Varying an antibody Fv against a DUF6504 domain-containing protein

A single tryptophan stood out on the target's surface at this site, set on a strand among charged residues, leucines and tyrosines. The target was a DUF6504 domain-containing protein from Bacillota, possibly one domain of a longer chain, and the binder was an antibody Fv. All structures and outcomes here were computational predictions, untested by experiment.

Target sequence: MSRILNRPVDVTTGPDGRPAAFRFAGGRERVCAVLDTWMETGRWWEQEPELIAYRVETESGGVFELNFIPREQRWLLYKAYD

Starting binder: VH: DVQLQESGPSLVKPSQTLSLTCSVTGDSVRYGLWSWIRKFPGNRLEYMGYVDHDGDTGYNPSLKSRISITRDTSKNQYYLDLNSVTTEDTATYYCANLIYFYWGQGTLVTVSA VL: DIVLTQSPATLSVTPGNSVSLSCRASQSVEENLHWYQQKSHESPRLLIKYAKDLESGIPSRFSGSGSGTDFTLSINSVETEDFGMYFCQQDYDENYTFGGGTKLEIK

A model of the two together, with the target as the first chain:
Amino acid sequence: MSRILNRPVDVTTGPDGRPAAFRFAGGRERVCAVLDTWMETGRWWEQEPELIAYRVETESGGVFELNFIPREQRWLLYKAYD
Amino acid sequence: DVQLQESGPSLVKPSQTLSLTCSVTGDSVRYGLWSWIRKFPGNRLEYMGYVDHDGDTGYNPSLKSRISITRDTSKNQYYLDLNSVTTEDTATYYCANLIYFYWGQGTLVTVSA
Amino acid sequence: DIVLTQSPATLSVTPGNSVSLSCRASQSVEENLHWYQQKSHESPRLLIKYAKDLESGIPSRFSGSGSGTDFTLSINSVETEDFGMYFCQQDYDENYTFGGGTKLEIK
Repeated sequence: MSRILNRPVDVTTGPDGRPAAFRFAGGRERVCAVLDTWMETGRWWEQEPELIAYRVETESGGVFELNFIPREQRWLLYKAYD
Repeated sequence: DVQLQESGPSLVKPSQTLSLTCSVTGDSVRYGLWSWIRKFPGNRLEYMGYVDHDGDTGYNPSLKSRISITRDTSKNQYYLDLNSVTTEDTATYYCANLIYFYWGQGTLVTVSA
Repeated sequence: DIVLTQSPATLSVTPGNSVSLSCRASQSVEENLHWYQQKSHESPRLLIKYAKDLESGIPSRFSGSGSGTDFTLSINSVETEDFGMYFCQQDYDENYTFGGGTKLEIK
């Protein structure tokens, strides 16, 4: 079961720019694996995508999707899986 | 630039199924969250539902028994089917991606005998 | 459903004056509240996203404030092109809802 959240969230990134931790449900989630990543762009000819998506697994056993929007330098917690 | 364009009939008879297509250019419906919204006479907006990148759907509870939203990634389109329409379903229908705040131009559908 | 109540329903203003439009949510939507302008027979135009962030290309006379349940759209020195309908929208839960709108009209 999954839920669309689409909420602004503070994300701590690692040296490679990938998400390492974020806050959810009043607690800090630590990323233990990036399961998948993809880019969404309406302008394939530009160097900067509109959104970079990360599907992550956390140490608590959760699976989440985090979206980074480069133009706004904004992270969104997009989706939580059960 | 991402563009969304609604297409389909402008007149539908009561009890029929309203079927609309959203054609998307500049982005892929394979990714993201793709929605339908309608605006009734009197300026009330109603979110109808979505289909997302996993093929999951979420529908407004008031429409749940009558609505289906699907996609065809090979045509880069997604669709609205609303069954058993009545005159109260007369509205302007918009397709939208509300992650990026992209809206189609809207298409008026009148339900009338 | 999360109900968004906008007030006033109609706001008459002389160009050059400033106005504030209210949107109140029936439960907290945190910062997941967006403001749109819609003119007759057009699609909604995003003004403010996530309560306070001005959309690119929108004049700086528009601003947004609030969080939780009480939100305000402010227009400093209204111009003639600003008349039309204004809607708030929440995406805090997946059953998104819109406010009933405020009509901004020339006095």

Binder residues carry the label VH or VL and are numbered sequentially along each chain. Each variant was made from the parent sequence, meaning the best design up to that point, and compared with it.

The binder was changed by VH Asp27Asn + VL Tyr92Pro, with no net effect predicted on binding. The swaps removed a negative charge from CDR-H1 and put a rigid proline in place of an aromatic ring in CDR-L3. Neither the starting binder nor the variant could be placed reliably on the target, so there were no contacts to compare. The parent sequence was kept.

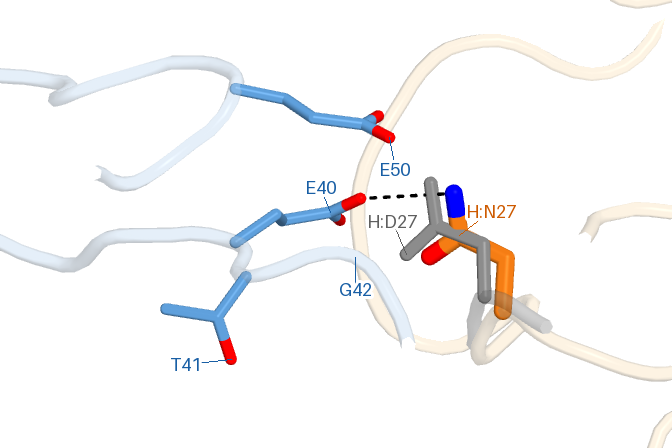
VH Asp27Asn is shown with target Glu40, Thr41, Gly42 and Glu50, with the old side chain gray, the new one orange and target residues blue. Each close-up shows one of several predicted models, with close polar atoms joined by dashes; only those that persist from model to model count as bonds in the text.

Versus the parent sequence, the VH Tyr31Ser + VH Ile99Leu variant was predicted to be the weaker binder. CDR-H1 traded a large ring for a small hydroxyl side chain, and the branch point of a hydrophobic side chain moved in CDR-H3. The binding mode stayed uncertain, leaving the loss unexplained, and both swaps were dropped.

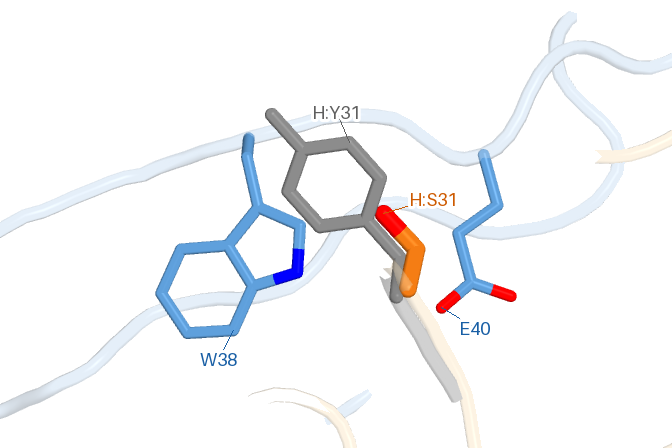
VH Tyr31Ser is shown with target Trp38 and Glu40.

VH Leu33Thr + VH His53Val was expected to lower affinity for the target. Both swaps introduced smaller, beta-branched residues, in CDR-H1 and CDR-H2 respectively. Less side chain surface may have been left for packing, but no dependable model of the complex supported that reading. Neither was kept.

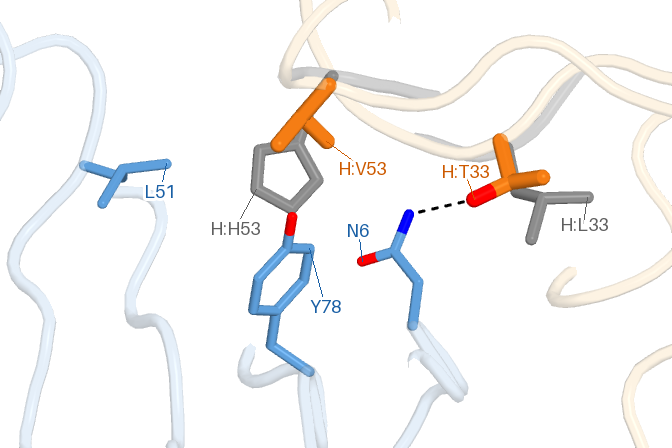
VH His53Val + VH Leu33Thr is shown with target Asn6, Leu51 and Tyr78, the old binder overlaid on the new pose.

For the binder carrying VH Tyr31His + VL Asp91Thr, the modelled association was on par with the parent sequence. Histidine kept a ring in CDR-H1, while threonine removed a charge from CDR-L3. The Fv still had no settled position on the target, and the parent sequence stood.

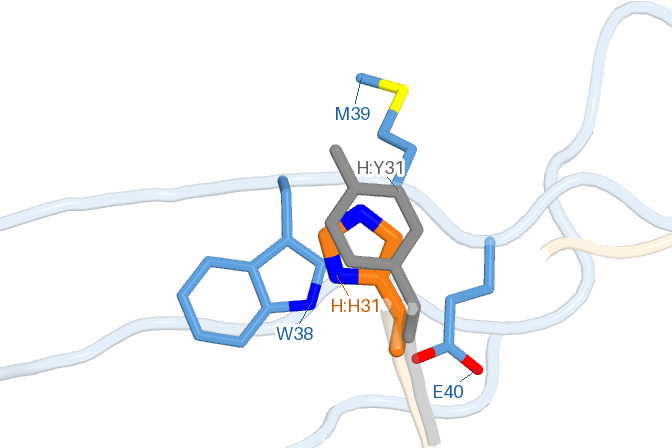
VH Tyr31His is shown with target Trp38, Met39 and Glu40.

Next to the parent sequence, the VH Leu33Met + VL Glu30Trp + VL Tyr92Asp variant was predicted to bind worse. It made a CDR-H1 side chain more flexible, replaced an acid with a bulky ring in CDR-L1, and did the opposite in CDR-L3. No trustworthy contacts were available to apportion the loss, and all three swaps were discarded.

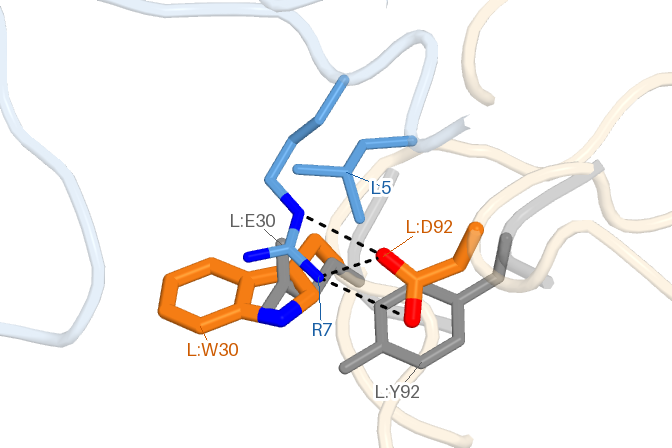
VL Tyr92Asp + VL Glu30Trp is shown with target Leu5 and Arg7.

The binder was changed by VH Asp52Leu + VL Lys49Glu, and the prediction was impaired binding. A CDR-H2 acid became hydrophobic, and a framework charge beside CDR-L2 was reversed. Either could have cost an electrostatic partner, though the placement was too uncertain to tell. Both original charges were retained.

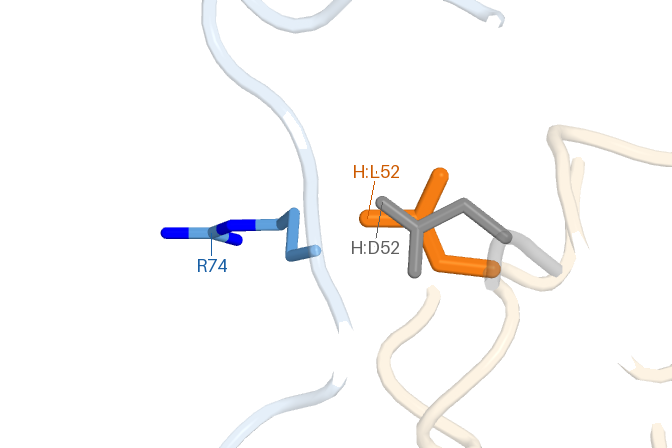
VH Asp52Leu is shown with target Arg74, the old binder overlaid on the new pose.

Versus the parent sequence, the VH Asp54Glu + VL Tyr50Asn variant was probably the weaker binder, according to the prediction. The CDR-H2 acid grew by one methylene, and a CDR-L2 ring gave way to a short amide. With the complex still poorly defined, the cause remained open. The variant was set aside.

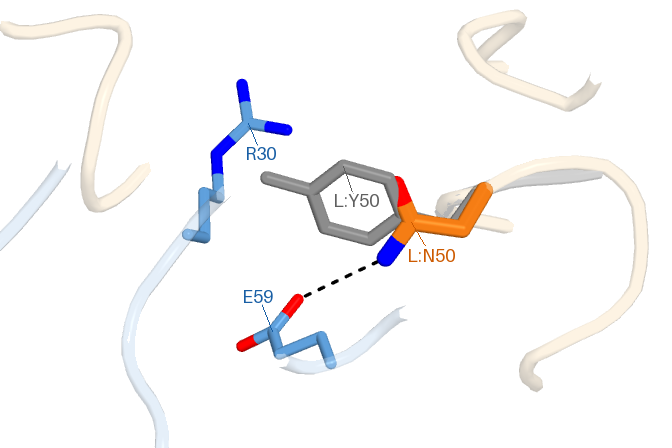
VL Tyr50Asn is shown with target Arg30 and Glu59, the old binder overlaid on the new pose.

VH Ile99Leu on its own was expected to lower affinity. This CDR-H3 swap changed shape without changing size or charge, and again no reliable contacts explained the result. It could therefore have accounted for the earlier loss alongside VH Tyr31Ser. Isoleucine stayed in the parent sequence.

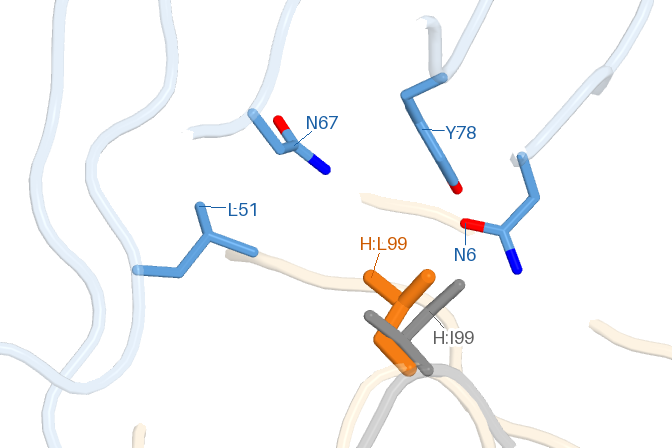
VH Ile99Leu is shown with target Asn6, Leu51, Asn67 and Tyr78.

For the binder carrying VH Tyr100Trp + VH Tyr102Leu, association was predicted to be favored over the parent sequence. The Fv now took up a defined position. In CDR-H3, VH Trp100 lay against target Glu40 and Leu51, while VH Leu102 made no persistent contact. A broad indole plausibly suited the leucine and the aliphatic stem of the glutamate, although the two swaps were not tested apart. Both entered the parent sequence.

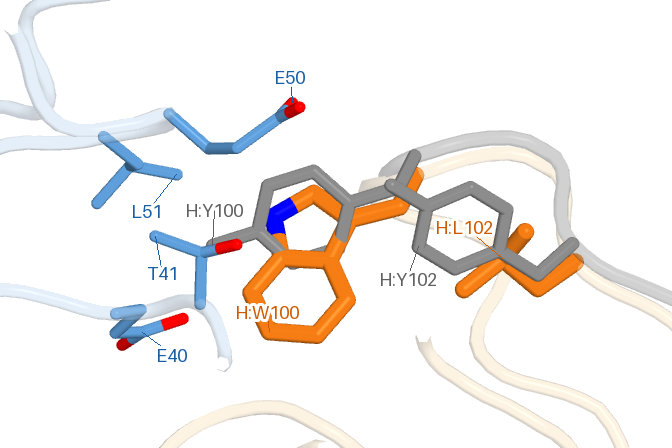
VH Tyr100Trp + VH Tyr102Leu is shown with target Glu40, Thr41, Glu50 and Leu51.

Next to the new parent sequence, the VL Tyr96Arg variant was predicted to bind better. This CDR-L3 position only grazed target Ile4, both as tyrosine and as arginine, so the contacts did not explain the gain. Arginine did bring a flexible side chain rich in hydrogen bond donors close to the target's N-terminal strand. The swap was carried forward.

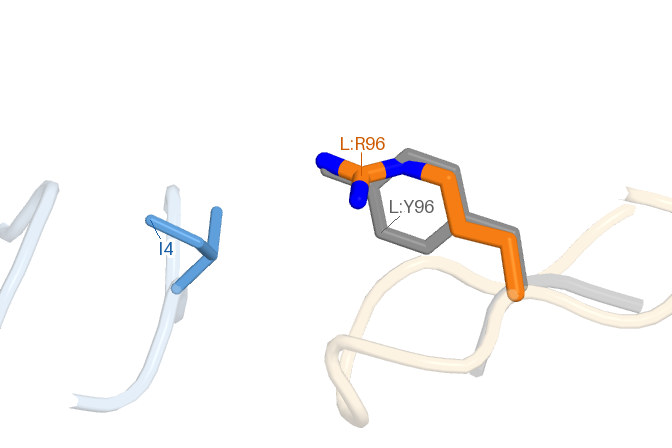
VL Tyr96Arg is shown with target Ile4.

The binder was changed by VH Trp100Tyr + VL Asn32Ser, and enhanced binding was predicted. In the parent model, VH Trp100 hydrogen bonded to target Glu40 and rested on Glu50, Leu51 and Ile69. The restored tyrosine kept the hydrogen bond and the Leu51 contact. In CDR-L1, serine preserved asparagine's hydrogen bond to the backbone of target Asn6 but gave up its packing against target Arg7.

Elsewhere, VL Asp91 came to rest against target Asn6 and formed a backbone-to-backbone hydrogen bond with it, and VH Asp56 gained a hydrogen bond to target Ser2. The smaller serine may have let this target loop approach CDR-L3, though the gain belonged to the pair. Both swaps were adopted.

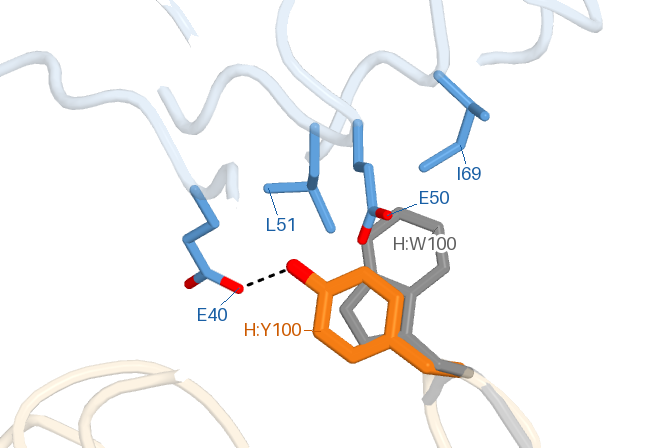
VH Trp100Tyr is shown with target Glu40, Glu50, Leu51 and Ile69.

Versus the parent sequence, the VH Arg30Ser + VH Leu102Tyr variant was predicted to be an equally good binder. Position 30 in CDR-H1 had no lasting contact in either form. VH Tyr102 made a hydrogen bond to target Glu50 that leucine could not, and VH Tyr100 also settled against Glu50. These additions brought no net benefit, perhaps because an exposed carboxylate is already well satisfied by water. The parent sequence was unchanged.

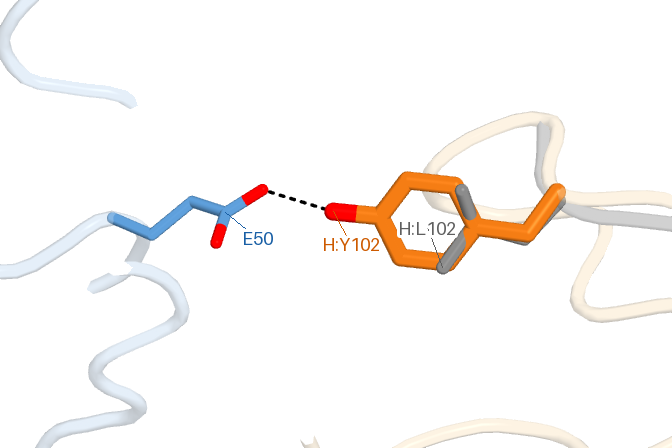
VH Leu102Tyr is shown with target Glu50.

VH Tyr31His + VH Trp34Arg + VH Ile99Leu was expected to raise affinity. VH Tyr31 had leaned on target Trp38 and Glu40, and histidine kept only Glu40. Position 34, also in CDR-H1, had no stable target contact before or after. VH Ile99 had touched target Asn6 and Tyr78, whereas leucine touched Leu51 and Tyr78, a more hydrophobic pairing. VH Tyr100 gained packing on target Glu50, while VH His53 lost target Tyr78 and VH Asp56 lost its bond to target Ser2.

The leucine's new setting may have helped, but the same swap had been unfavorable alone in the starting binder. Any benefit from it would thus have depended on the surrounding sequence, and no single swap could be credited. All three were carried forward.

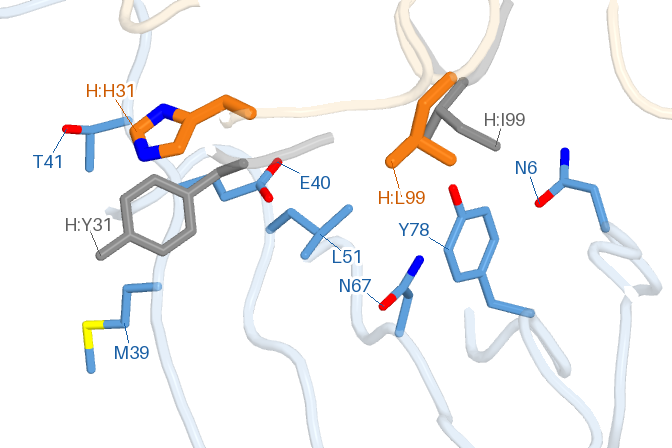
VH Ile99Leu + VH Tyr31His is shown with target Asn6, Met39, Glu40, Thr41, Leu51, Asn67 and Tyr78.

For the binder carrying VH Tyr50Asp + VH Asp52Gln, the modelled association was disfavored relative to the parent sequence. In CDR-H2, VH Tyr50 had covered target Ile4, and aspartate lost that contact. VH Gln52 touched Ile4 instead, but offered target Lys79 only a hydrogen bond where aspartate had made a salt bridge.

The effects spread along the loop. VH Asp54 lost its salt bridge to target Arg55 and its hydrogen bond to target Tyr81, and VH Asp56 lost its salt bridge to Lys79. New packing of VL Glu94 on target Arg3 apparently did not compensate. The acid's position seemed to matter, since the loop's net charge was unchanged. Neither swap was kept.

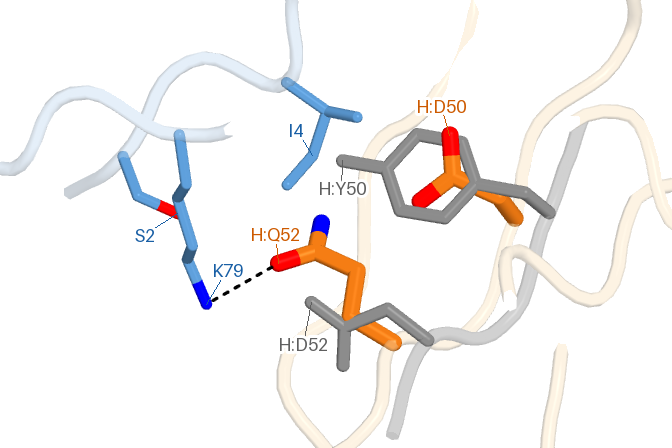
VH Asp52Gln + VH Tyr50Asp is shown with target Ser2, Ile4 and Lys79.

Next to the parent sequence, the VL Ser32Asn + VL Asp53Thr variant was predicted to bind far worse. Asparagine kept the hydrogen bond to the target Asn6 backbone and regained packing on target Arg7. However, VL Asp91 lost both its backbone bond and its packing with Asn6, and VL Arg96 lost a hydrogen bond it had by then formed to the target Ile4 backbone. In CDR-L2, threonine reduced a salt bridge with target Arg74 to a hydrogen bond.

The VL Asp91 contacts had arrived with serine at position 32 and now left with it, suggesting that asparagine held the target loop away from CDR-L3. The lost charge could also have contributed. Both swaps were rejected.

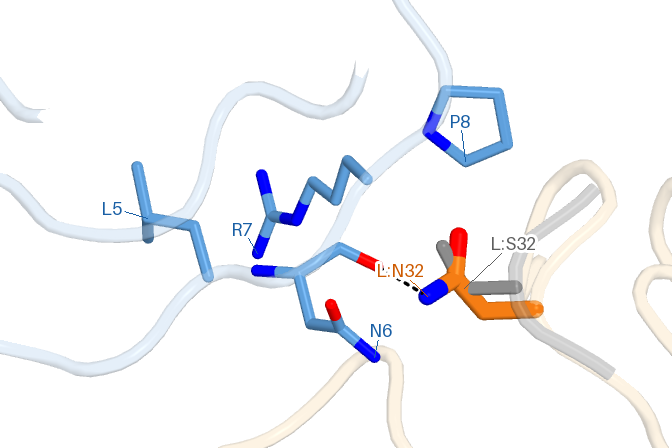
VL Ser32Asn is shown with target Leu5, Asn6, Arg7 and Pro8.

The binder was changed by VH Arg30Ser + VL Glu55Ser, and the prediction was stronger binding. VH Arg30 had only brushed target Glu40, and serine made no regular contact. VL position 55, in CDR-L2, had none in either form. Elsewhere, framework VH Asp1 gained a salt bridge to target Arg43, VH His53 returned to target Tyr78 and VL Glu94 met target Arg3, while VH Tyr100 slipped off target Glu50. The effect appeared indirect, perhaps a small adjustment of the whole Fv. VH Arg30Ser had earlier been part of a neutral pair in another background, so credit could not be assigned. Both swaps were kept.

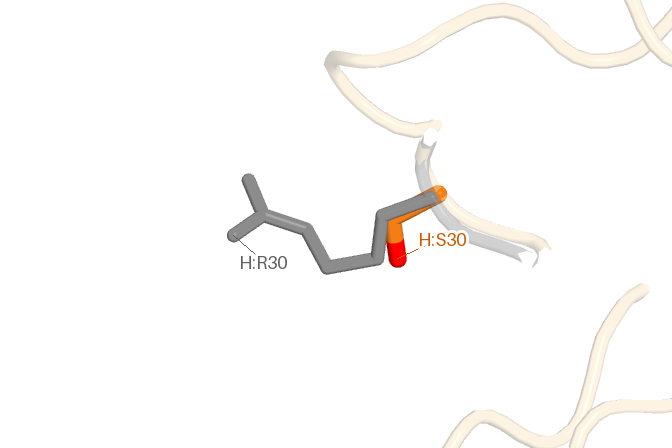
VH Arg30Ser is shown, with no target residue near enough to draw.

That variant was the best design overall. It was predicted to bind far better than the starting binder, with a confidently modelled interface. It carried VH Arg30Ser + Tyr31His + Trp34Arg + Ile99Leu + Tyr102Leu and VL Asn32Ser + Glu55Ser + Tyr96Arg.

Final binder: VH: DVQLQESGPSLVKPSQTLSLTCSVTGDSVSHGLRSWIRKFPGNRLEYMGYVDHDGDTGYNPSLKSRISITRDTSKNQYYLDLNSVTTEDTATYYCANLLYFLWGQGTLVTVSA VL: DIVLTQSPATLSVTPGNSVSLSCRASQSVEESLHWYQQKSHESPRLLIKYAKDLSSGIPSRFSGSGSGTDFTLSINSVETEDFGMYFCQQDYDENRTFGGGTKLEIK

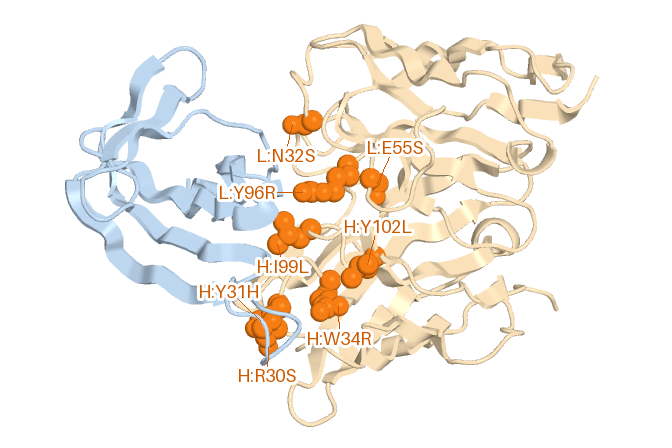
The whole final complex is shown with the target pale blue, the binder pale orange and the side chains that differ from the start as orange spheres.

The predictions favored a binder that hydrogen bonded to the backbone of the target's N-terminal segment. A small VL Ser32 and the backbone of VL Asp91 held target Asn6, VL Tyr92 met target Arg7, and VL Arg96 reached the backbone of target Ile4 and Leu5. VL Arg96 was the only swap to give a predicted gain on its own.

They also favored complementary charges, with VH Asp52, Asp54 and Asp56 around target Lys79, VH Asp54 also reaching target Arg55, VL Asp53 at target Arg74, and VL Lys49 at target Glu72. Hydrophobic and ring side chains supplied the packing: VH Leu33 and Tyr50 on target Ile4, VH Leu99 on target Leu51 and Tyr78, VH His53 on target Trp38 and Tyr78, and VL Tyr50 on target Pro8, Arg74 and Leu76. At VH position 100, either tyrosine or tryptophan could hydrogen bond to target Glu40.

On the evidence of combined swaps, the predictions argued against neutralizing VH Asp52 or VL Asp53, removing the ring of VH or VL Tyr50, and enlarging VL Ser32 to asparagine. Extra contacts with target Glu50 were not by themselves a sign of a better design.